A binder to this site on the Streptomyces SMP-30/Gluconolaconase/LRE-like region-containing protein faces a mixed chemical problem. The surface combines β-strands and loops, with aliphatic side chains lying among charged residues and exposed backbone groups. Covering the nonpolar parts is generally favorable, but each polar group buried along with them loses its water and needs a new partner.

Target sequence: MEAAPGGTPRRVAALPTDGLPNGLALDPAGSTLYVADSSKSTVWAVPASGGKATAWLTDPALSPDPSVPFGANGLRFHRGAVWVSNSAQGTLLRIPVTATGARAGSTP

Starting nanobody (VHH): QVQLQESGGGLVQAGGSLRLSCAASGSSSIVLLTGWYRQAPGKQRELLASITSDGNIFYADSVKDRFTISRDNAKNTVYLQINSLKPEDTAVYYCNSIELDSEGEIYVYWGQGTQVTVSS

This is the structural model for those sequences.
Amino acid sequence: MEAAPGGTPRRVAALPTDGLPNGLALDPAGSTLYVADSSKSTVWAVPASGGKATAWLTDPALSPDPSVPFGANGLRFHRGAVWVSNSAQGTLLRIPVTATGARAGSTP
Amino acid sequence: QVQLQESGGGLVQAGGSLRLSCAASGSSSIVLLTGWYRQAPGKQRELLASITSDGNIFYADSVKDRFTISRDNAKNTVYLQINSLKPEDTAVYYCNSIELDSEGEIYVYWGQGTQVTVSS
Repeated sequence: MEAAPGGTPRRVAALPTDGLPNGLALDPAGSTLYVADSSKSTVWAVPASGGKATAWLTDPALSPDPSVPFGANGLRFHRGAVWVSNSAQGTLLRIPVTATGARAGSTP
Repeated sequence: QVQLQESGGGLVQAGGSLRLSCAASGSSSIVLLTGWYRQAPGKQRELLASITSDGNIFYADSVKDRFTISRDNAKNTVYLQINSLKPEDTAVYYCNSIELDSEGEIYVYWGQGTQVTVSS
């Protein structure tokens, strides 16, 4: 639960210190920010008004390639899904999303 | 530590406009999202608009044709232009930001708020 406006800054999440966020997408309702963390093969879900961030998806297809410094590096909402590109692996994931923003299931 | 300060509120006649500013200071943090909210007395705080670090923008339906969010990265400031104001827009307006620090921690900061009062 986010603190009252104007209060002391509140820590609500911690990404691993070696995470590198490359892509961002805001859900259509503006309530959740999805953050691609290519070094951890993870898309984080961060509540826009505050609250605990969660590892929304962790998948090897998001991993960096050892020969390229980036993994997952693009993130967009499109046609009811979050799309995550990983140019290092040449992959594109489609992750369907329910109307409430929950992951409906992931498919490569 | 990031400090957020809203400014630009005040008293305005119906039909008028104001430009609210959300200035951030004090950190090497990466701003992931800046949002504008308002809260009228006795009502829940509502999200009005937000902008991501890569320029994606959200507007609530109630304001999408009258309010415009923008960012000036050189000044580390996010603006909300609020046009065609109505008495029902009277509220305290707050900004927040979601930020990533150099240690990988995510913080949410809120400003103190700026009062907007719209007279009929």

Residues are numbered sequentially along each chain, not by an antibody scheme. None of these binders has been made or assayed, so every structure and outcome is a computed prediction.

In the starting model, the binder's CDR3 runs alongside a target strand, with G104, I106 and V108 forming backbone hydrogen bonds to target L15, A13, V12 and R10. CDR1 meets target leucines, while D54 in CDR2 pairs with target R76. Each trial modifies the parent sequence, the best design so far, which is replaced only when a variant improves on it.

## Trial 1: positions 98, 106 and 107

Together, I to V at position 98, I to M at position 106 and Y to S at position 107 push predicted binding downward. In the parent, I98 touches target V46 and A48, I106 sits among target V12, A13, L15 and V46, and Y107 lies against target R11. The variant cannot be placed reliably. Smaller or more flexible side chains may cover this surface less well, but their effects cannot be separated.

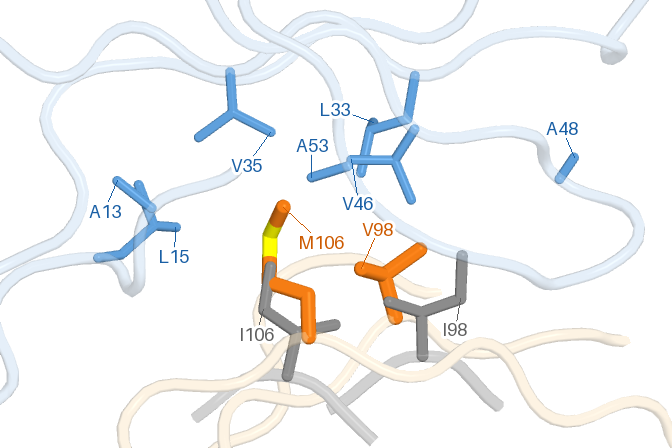
Binder I to M at position 106 and I to V at position 98 near target L15, V46 and A48, with old side chains gray, new ones orange and target residues blue. Each close-up shows one of several predicted models, with close polar atoms joined by dashes; the text follows the consensus of the predictions, so the two can differ.

## Trial 2: positions 32 and 58

With L to F at position 32 and F to W at position 58, the binder is predicted to underperform the parent sequence. The original L32 contacts target L33, and F58 rests on the target loop from P28 to G30. Both replacements add bulk and might crowd these sites, although no dependable complex emerges to show it.

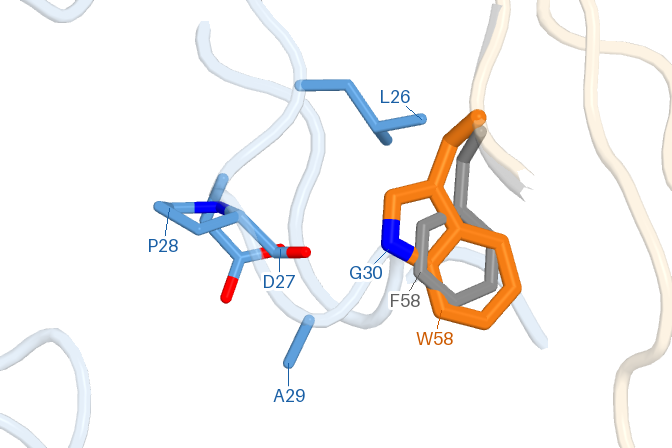
Binder F to W at position 58, overlaid on the parent pose beside target L26 to G30.

## Trial 3: positions 107 and 109

Setting Y to W at both positions 107 and 109 against the parent sequence gives a tie in computed binding. The tyrosines touch target R11 and P9, respectively, whereas neither tryptophan holds a consistent contact, and binder E105 leaves target A14. The tie suggests that these contacts contribute little here.

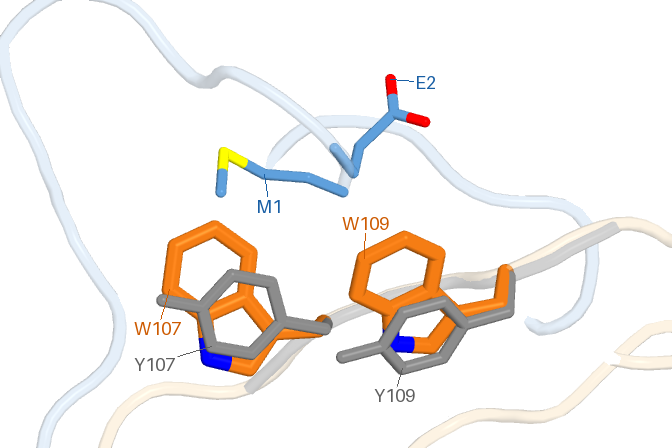
Binder Y to W at positions 107 and 109, with the parent overlaid on the new pose and target M1 and E2 drawn.

## Trial 4: positions 53, 96 and 104

The variant with S to R at position 53, N to Y at position 96 and G to L at position 104 has a lower estimated affinity than the parent sequence. Beforehand, S53 grazes target L24, while N96 and G104 hydrogen-bond to the backbones of target A48 and L15. The new binding mode is uncertain. Added bulk or the loss of glycine's conformational freedom could be responsible.

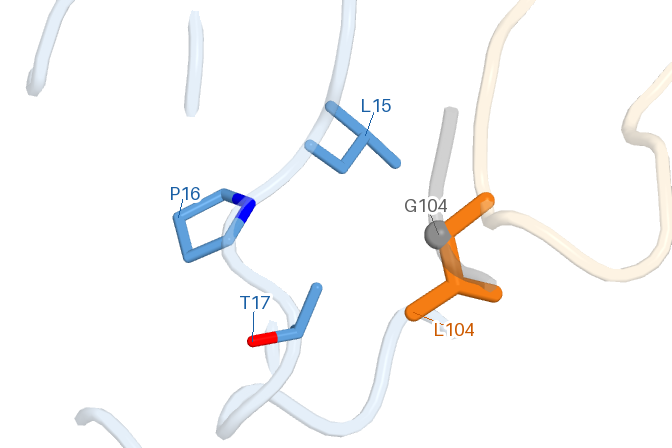
Binder G to L at position 104 beside target L15, P16 and T17.

## Trial 5: positions 105 and 109

E to L at position 105 with Y to W at position 109 leaves predicted binding essentially unmoved. L105 gives up the salt bridge to target R11 but still touches A14, and W109 keeps the contact with target P9. Binder L100 and W110 lose target L15 and P5, respectively. The salt bridge appears dispensable, perhaps because water competes for both charges.

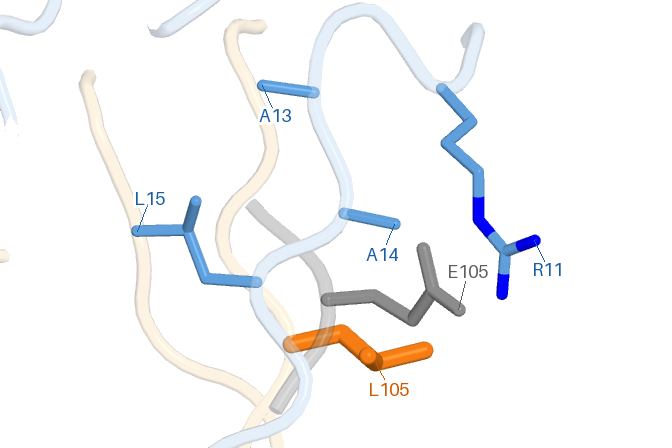
Binder E to L at position 105 near target R11, A13, A14 and L15.

## Trial 6: positions 54 and 58

Modelled with D to E at position 54 and F to V at position 58, the binder falls short of the parent sequence. The first substitution lengthens the side chain paired with target R76, and the second removes the ring lying on target P28 to G30. Either could disturb CDR2, but the variant has no trustworthy pose from which to judge.

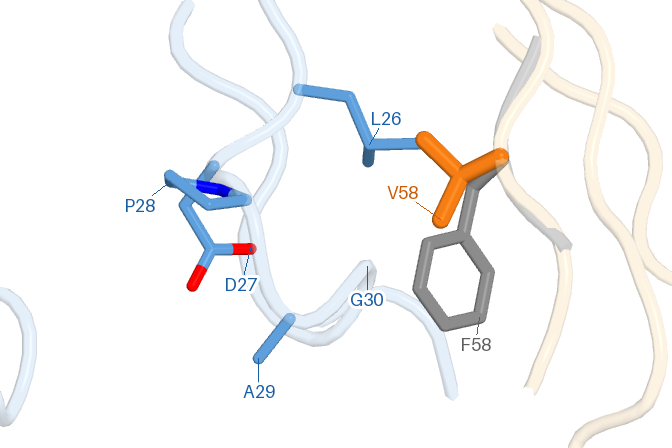
Binder F to V at position 58, overlaid on the parent pose beside target L26 to G30.

## Trial 7: positions 98 and 109

For I to Y at position 98 with Y to W at position 109, the predicted advantage goes to the variant, which becomes the parent sequence. Where I98 touched target V46 and A48, Y98 lies against target V12 and L33 and hydrogen-bonds to the A48 backbone. W109 stays on target P9.

The binder also shifts. Its L33, L47 and V108 gain contacts with target A25, L26 and R10, while its L32, N96 and L100 lose those with target L33, A48 and L15, respectively. Tyrosine offers both a nonpolar ring and a hydrogen-bonding group, and is the likelier contributor because W109 has already appeared in ties, although neither substitution is tested alone.

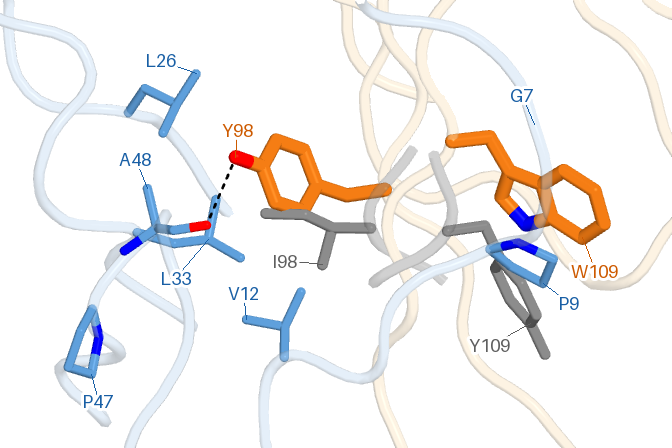
Binder I to Y at position 98 and Y to W at position 109 with target P9, V12, L33 and A48.

## Trial 8: positions 98, 108 and 109

With Y to I at position 98, V to D at position 108 and W to I at position 109, estimated affinity is far below that of the parent sequence. The variant, which finds no reliable placement, lacks the tyrosine bonded to target A48 and the ring on target P9. It also puts a carboxylate where V108 meets target R10 and V12. Burying that charge could be costly, even near an arginine.

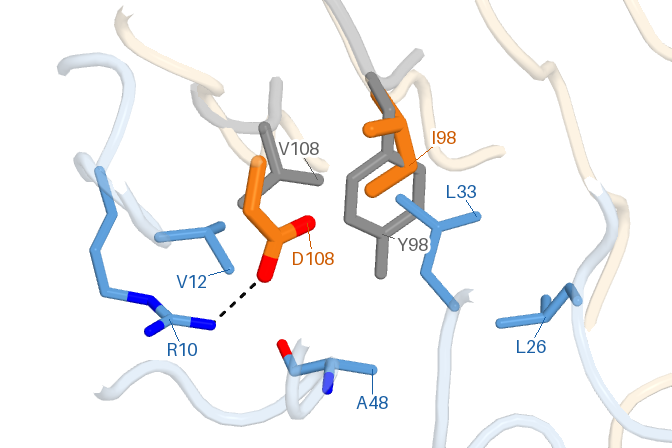
Binder V to D at position 108 and Y to I at position 98 with target R10, V12, L33 and A48.

## Trial 9: position 32

L to R at position 32 moves predicted binding upward and is carried forward. L32 rests on target L24, whereas R32 hydrogen-bonds to the backbone of target N22; binder Y98 also gains contact with target L26. This single substitution accounts for the improvement, probably because arginine has the reach and the donor groups to satisfy a backbone carbonyl.

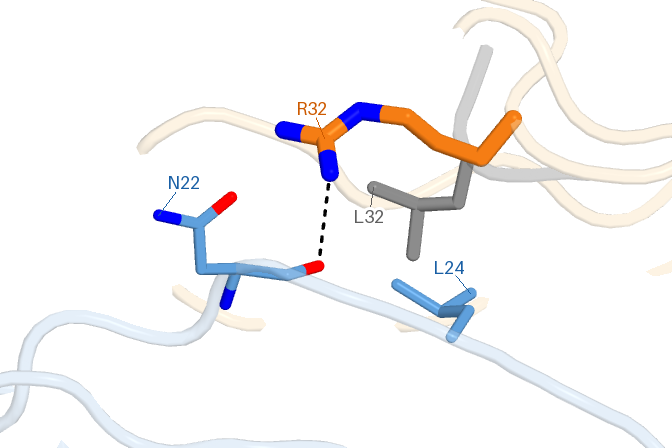
Binder L to R at position 32 beside target N22 and L24.

## Trial 10: positions 33 and 106

Given L to M at position 33 and I to L at position 106, the binder is expected to do worse than the parent sequence. M33 preserves the contacts with target L24, A25 and L26. L106 keeps its backbone bonds and target V12 but loses target L15 and L33, and binder Y98 leaves target L26. Looser nonpolar packing is a plausible cause, though it cannot be assigned to either substitution.

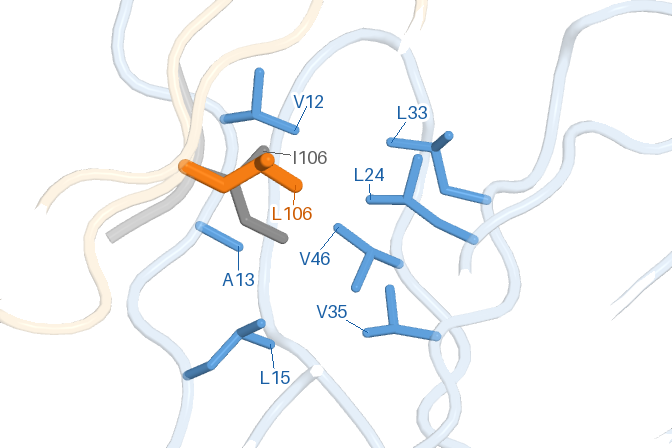
Binder I to L at position 106 among target V12, L15, L33 and V46.

## Trial 11: positions 58 and 107

F to M at position 58 with Y to D at position 107 ties with the parent sequence in predicted binding. M58 touches target P28 as phenylalanine does, and D107 replaces packing against target R11 with a salt bridge. Binder Y98 and E105 lose target L26 and A14. The new ion pair may do no more than offset desolvation and lost packing.

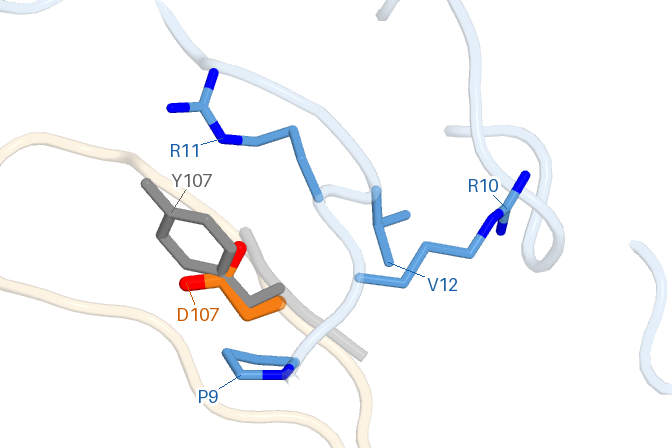
Binder Y to D at position 107 beside target P9 to V12.

## Trial 12: positions 105 and 109

The estimated affinity after E to L at position 105 and W to Y at position 109 is close to that of the parent sequence. The two positions retain their target partners, A14 and P9. Binder Y107 gains target R10, and binder Q112 loses target P5. Both substituted sites again appear tolerant of these alternatives.

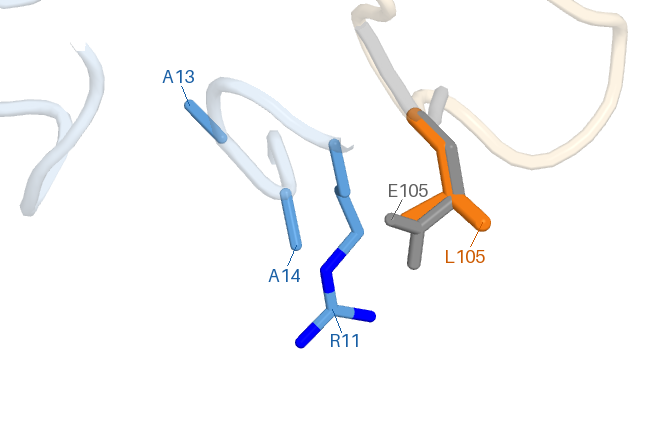
Binder E to L at position 105 beside target R11, A13 and A14.

## Trial 13: positions 98, 108 and 109

Combining Y to V at position 98, V to Q at position 108 and W to F at position 109 lowers computed binding. V98 only brushes target L33, giving up target V12, L26 and the bond to A48. Q108 keeps its backbone pairing and target V12 and bonds to A48 itself, while F109 remains on target P9. The replacement hydrogen bond does not rescue the variant, which suggests that the Y98 ring matters too.

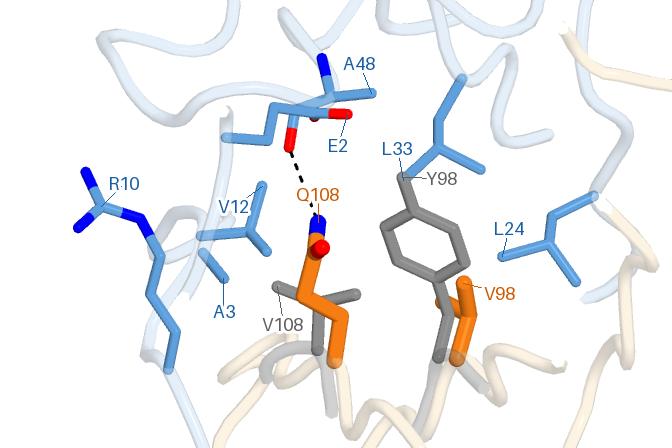
Binder V to Q at position 108 and Y to V at position 98 with target R10, V12, L33 and A48.

## Trial 14: positions 58 and 105

With F to E at position 58 and E to L at position 105, the binder is predicted to outperform the parent sequence and replaces it. Position 58 leaves target P28 to form a salt bridge with R76 and a hydrogen bond with H78, and lies against F77 and H78. The backbone of binder I57 also bonds to target R76. L105 adds target R11 to the existing A14 contact. Since L105 has previously appeared only in ties, the polar network around E58 is the more probable source of the gain.

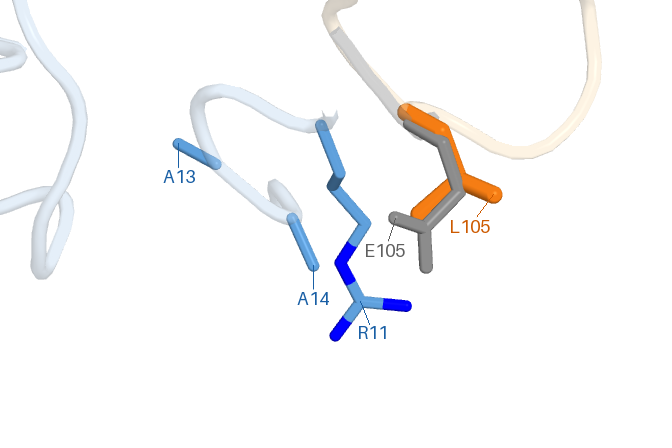
Binder E to L at position 105 with target R11, A13 and A14.

## Trial 15: positions 31, 100 and 106

V to F at position 31, L to I at position 100 and I to L at position 106 together hold the predicted advantage over the parent sequence, and all are kept. Neither residue at position 31 makes a persistent contact. I100 retains target P21 and exchanges L24 for L15, while L106 retains target V12 and exchanges L15 and L33 for V46. Binder R32 gains target L24, and Y98 loses target L26.

L106 also belongs to the poorer variant of trial 10, so its effect may depend on its neighbors. Here I100 covers target L15 as L106 releases it.

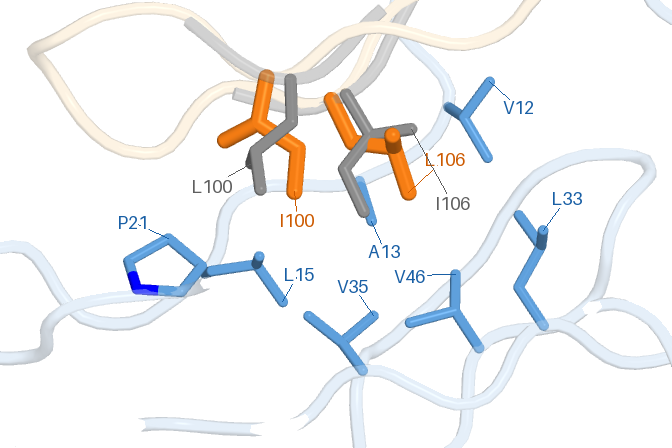
Binder I to L at position 106 and L to I at position 100 among target V12, L15, P21 and V46.

## Trial 16: position 32

R to I at position 32 gives an estimated affinity below that of the parent sequence. Isoleucine still touches target L24, but the hydrogen bond to the N22 backbone disappears. Together with trial 9, this implies that aliphatic contact here does not match what arginine provides.

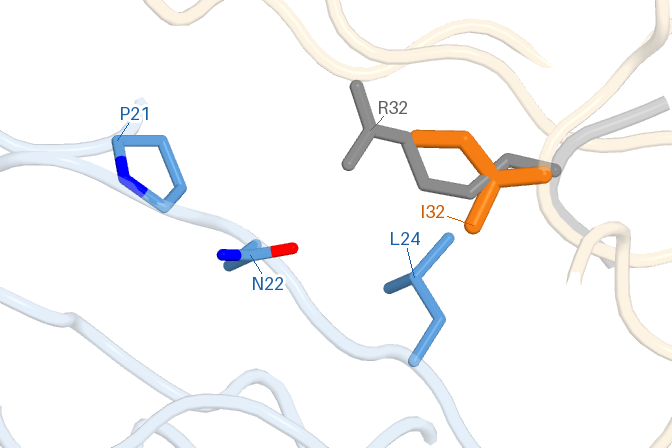
Binder R to I at position 32 near target P21, N22 and L24.

## Trial 17: positions 32 and 100

R to I at position 32 with I to V at position 100 sends predicted binding downward. The bond to target N22 is again absent, and the shorter V100 reaches target P21 but not L15, although binder E58 gains target F77. Because I32 alone is unfavorable, any further cost of valine is unresolved.

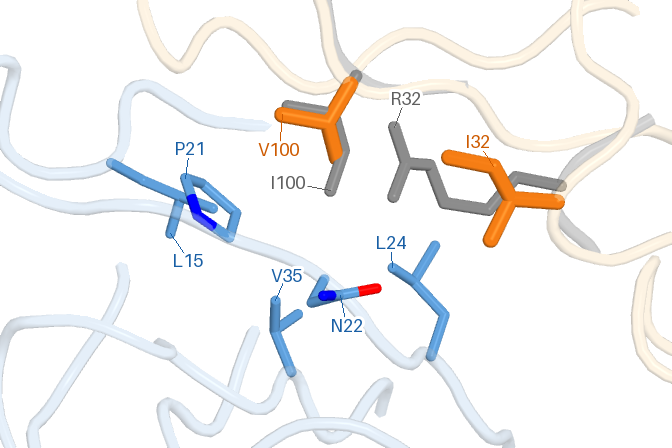
Binder I to V at position 100 and R to I at position 32 with target L15, P21, N22 and L24.

## Trial 18: position 52

With T to D at position 52, the binder is expected to perform like the parent sequence, which is retained. T52 skims target L24, and D52 only lightly approaches target L24 and L75. The charge probably stays solvated at the edge of the interface.

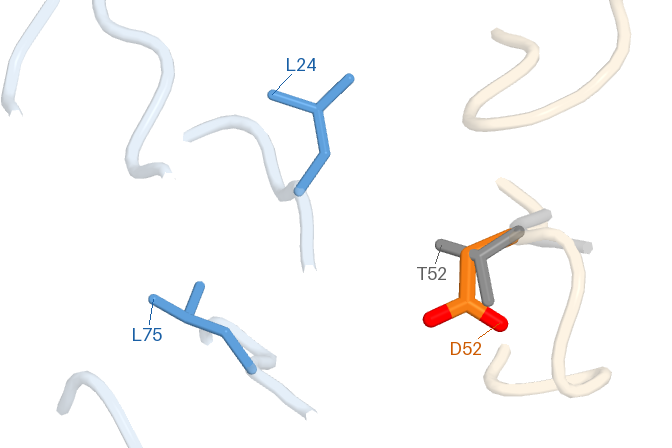
Binder T to D at position 52 near target L24 and L75.

## The resulting interface

The best design overall comes from trial 15 and is predicted to bind far better than the starting nanobody. It carries the new residues F31, R32, E58, Y98, I100, L105, L106 and W109.

Final sequence: QVQLQESGGGLVQAGGSLRLSCAASGSSSIFRLTGWYRQAPGKQRELLASITSDGNIEYADSVKDRFTISRDNAKNTVYLQINSLKPEDTAVYYCNSYEIDSEGLLYVWWGQGTQVTVSS

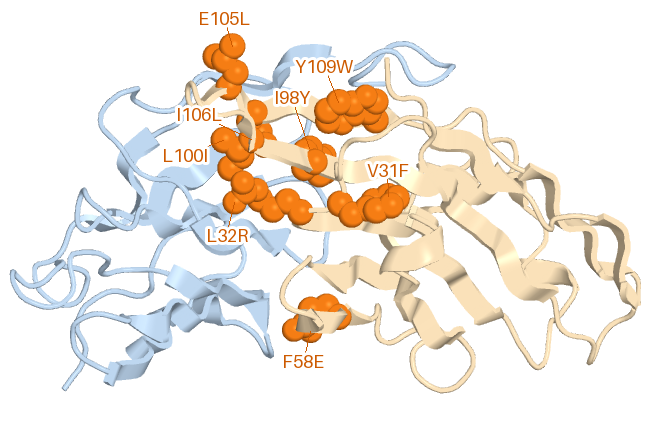
The final complex, with the target pale blue, the binder pale orange and side chains that differ from the start as orange spheres.

The predictions favor a binder whose CDR3 backbone pairs with the target through positions 104, 106 and 108. Around that pairing, they favor aliphatic side chains at 100, 106 and 108 to cover target V12, L15, P21 and V46, with binder L33 against target L24 to L26. The preferred polar groups have definite partners: tyrosine at 98 joins nonpolar packing to a bond with target A48, arginine at 32 reaches the target N22 backbone, and glutamate at 58 engages target R76 and H78. Of these, only the arginine is supported by single substitutions.

Binder positions 52, 105 and 107 appear more permissive, and 109 accepts either tyrosine or tryptophan; a salt bridge to target R11 brings no evident benefit. The predictions disfavor leucine or isoleucine at 32 and, less certainly because the substitutions come in groups, smaller aliphatic residues at 98, charged or polar residues at 108, and a bulky replacement for glycine at 104.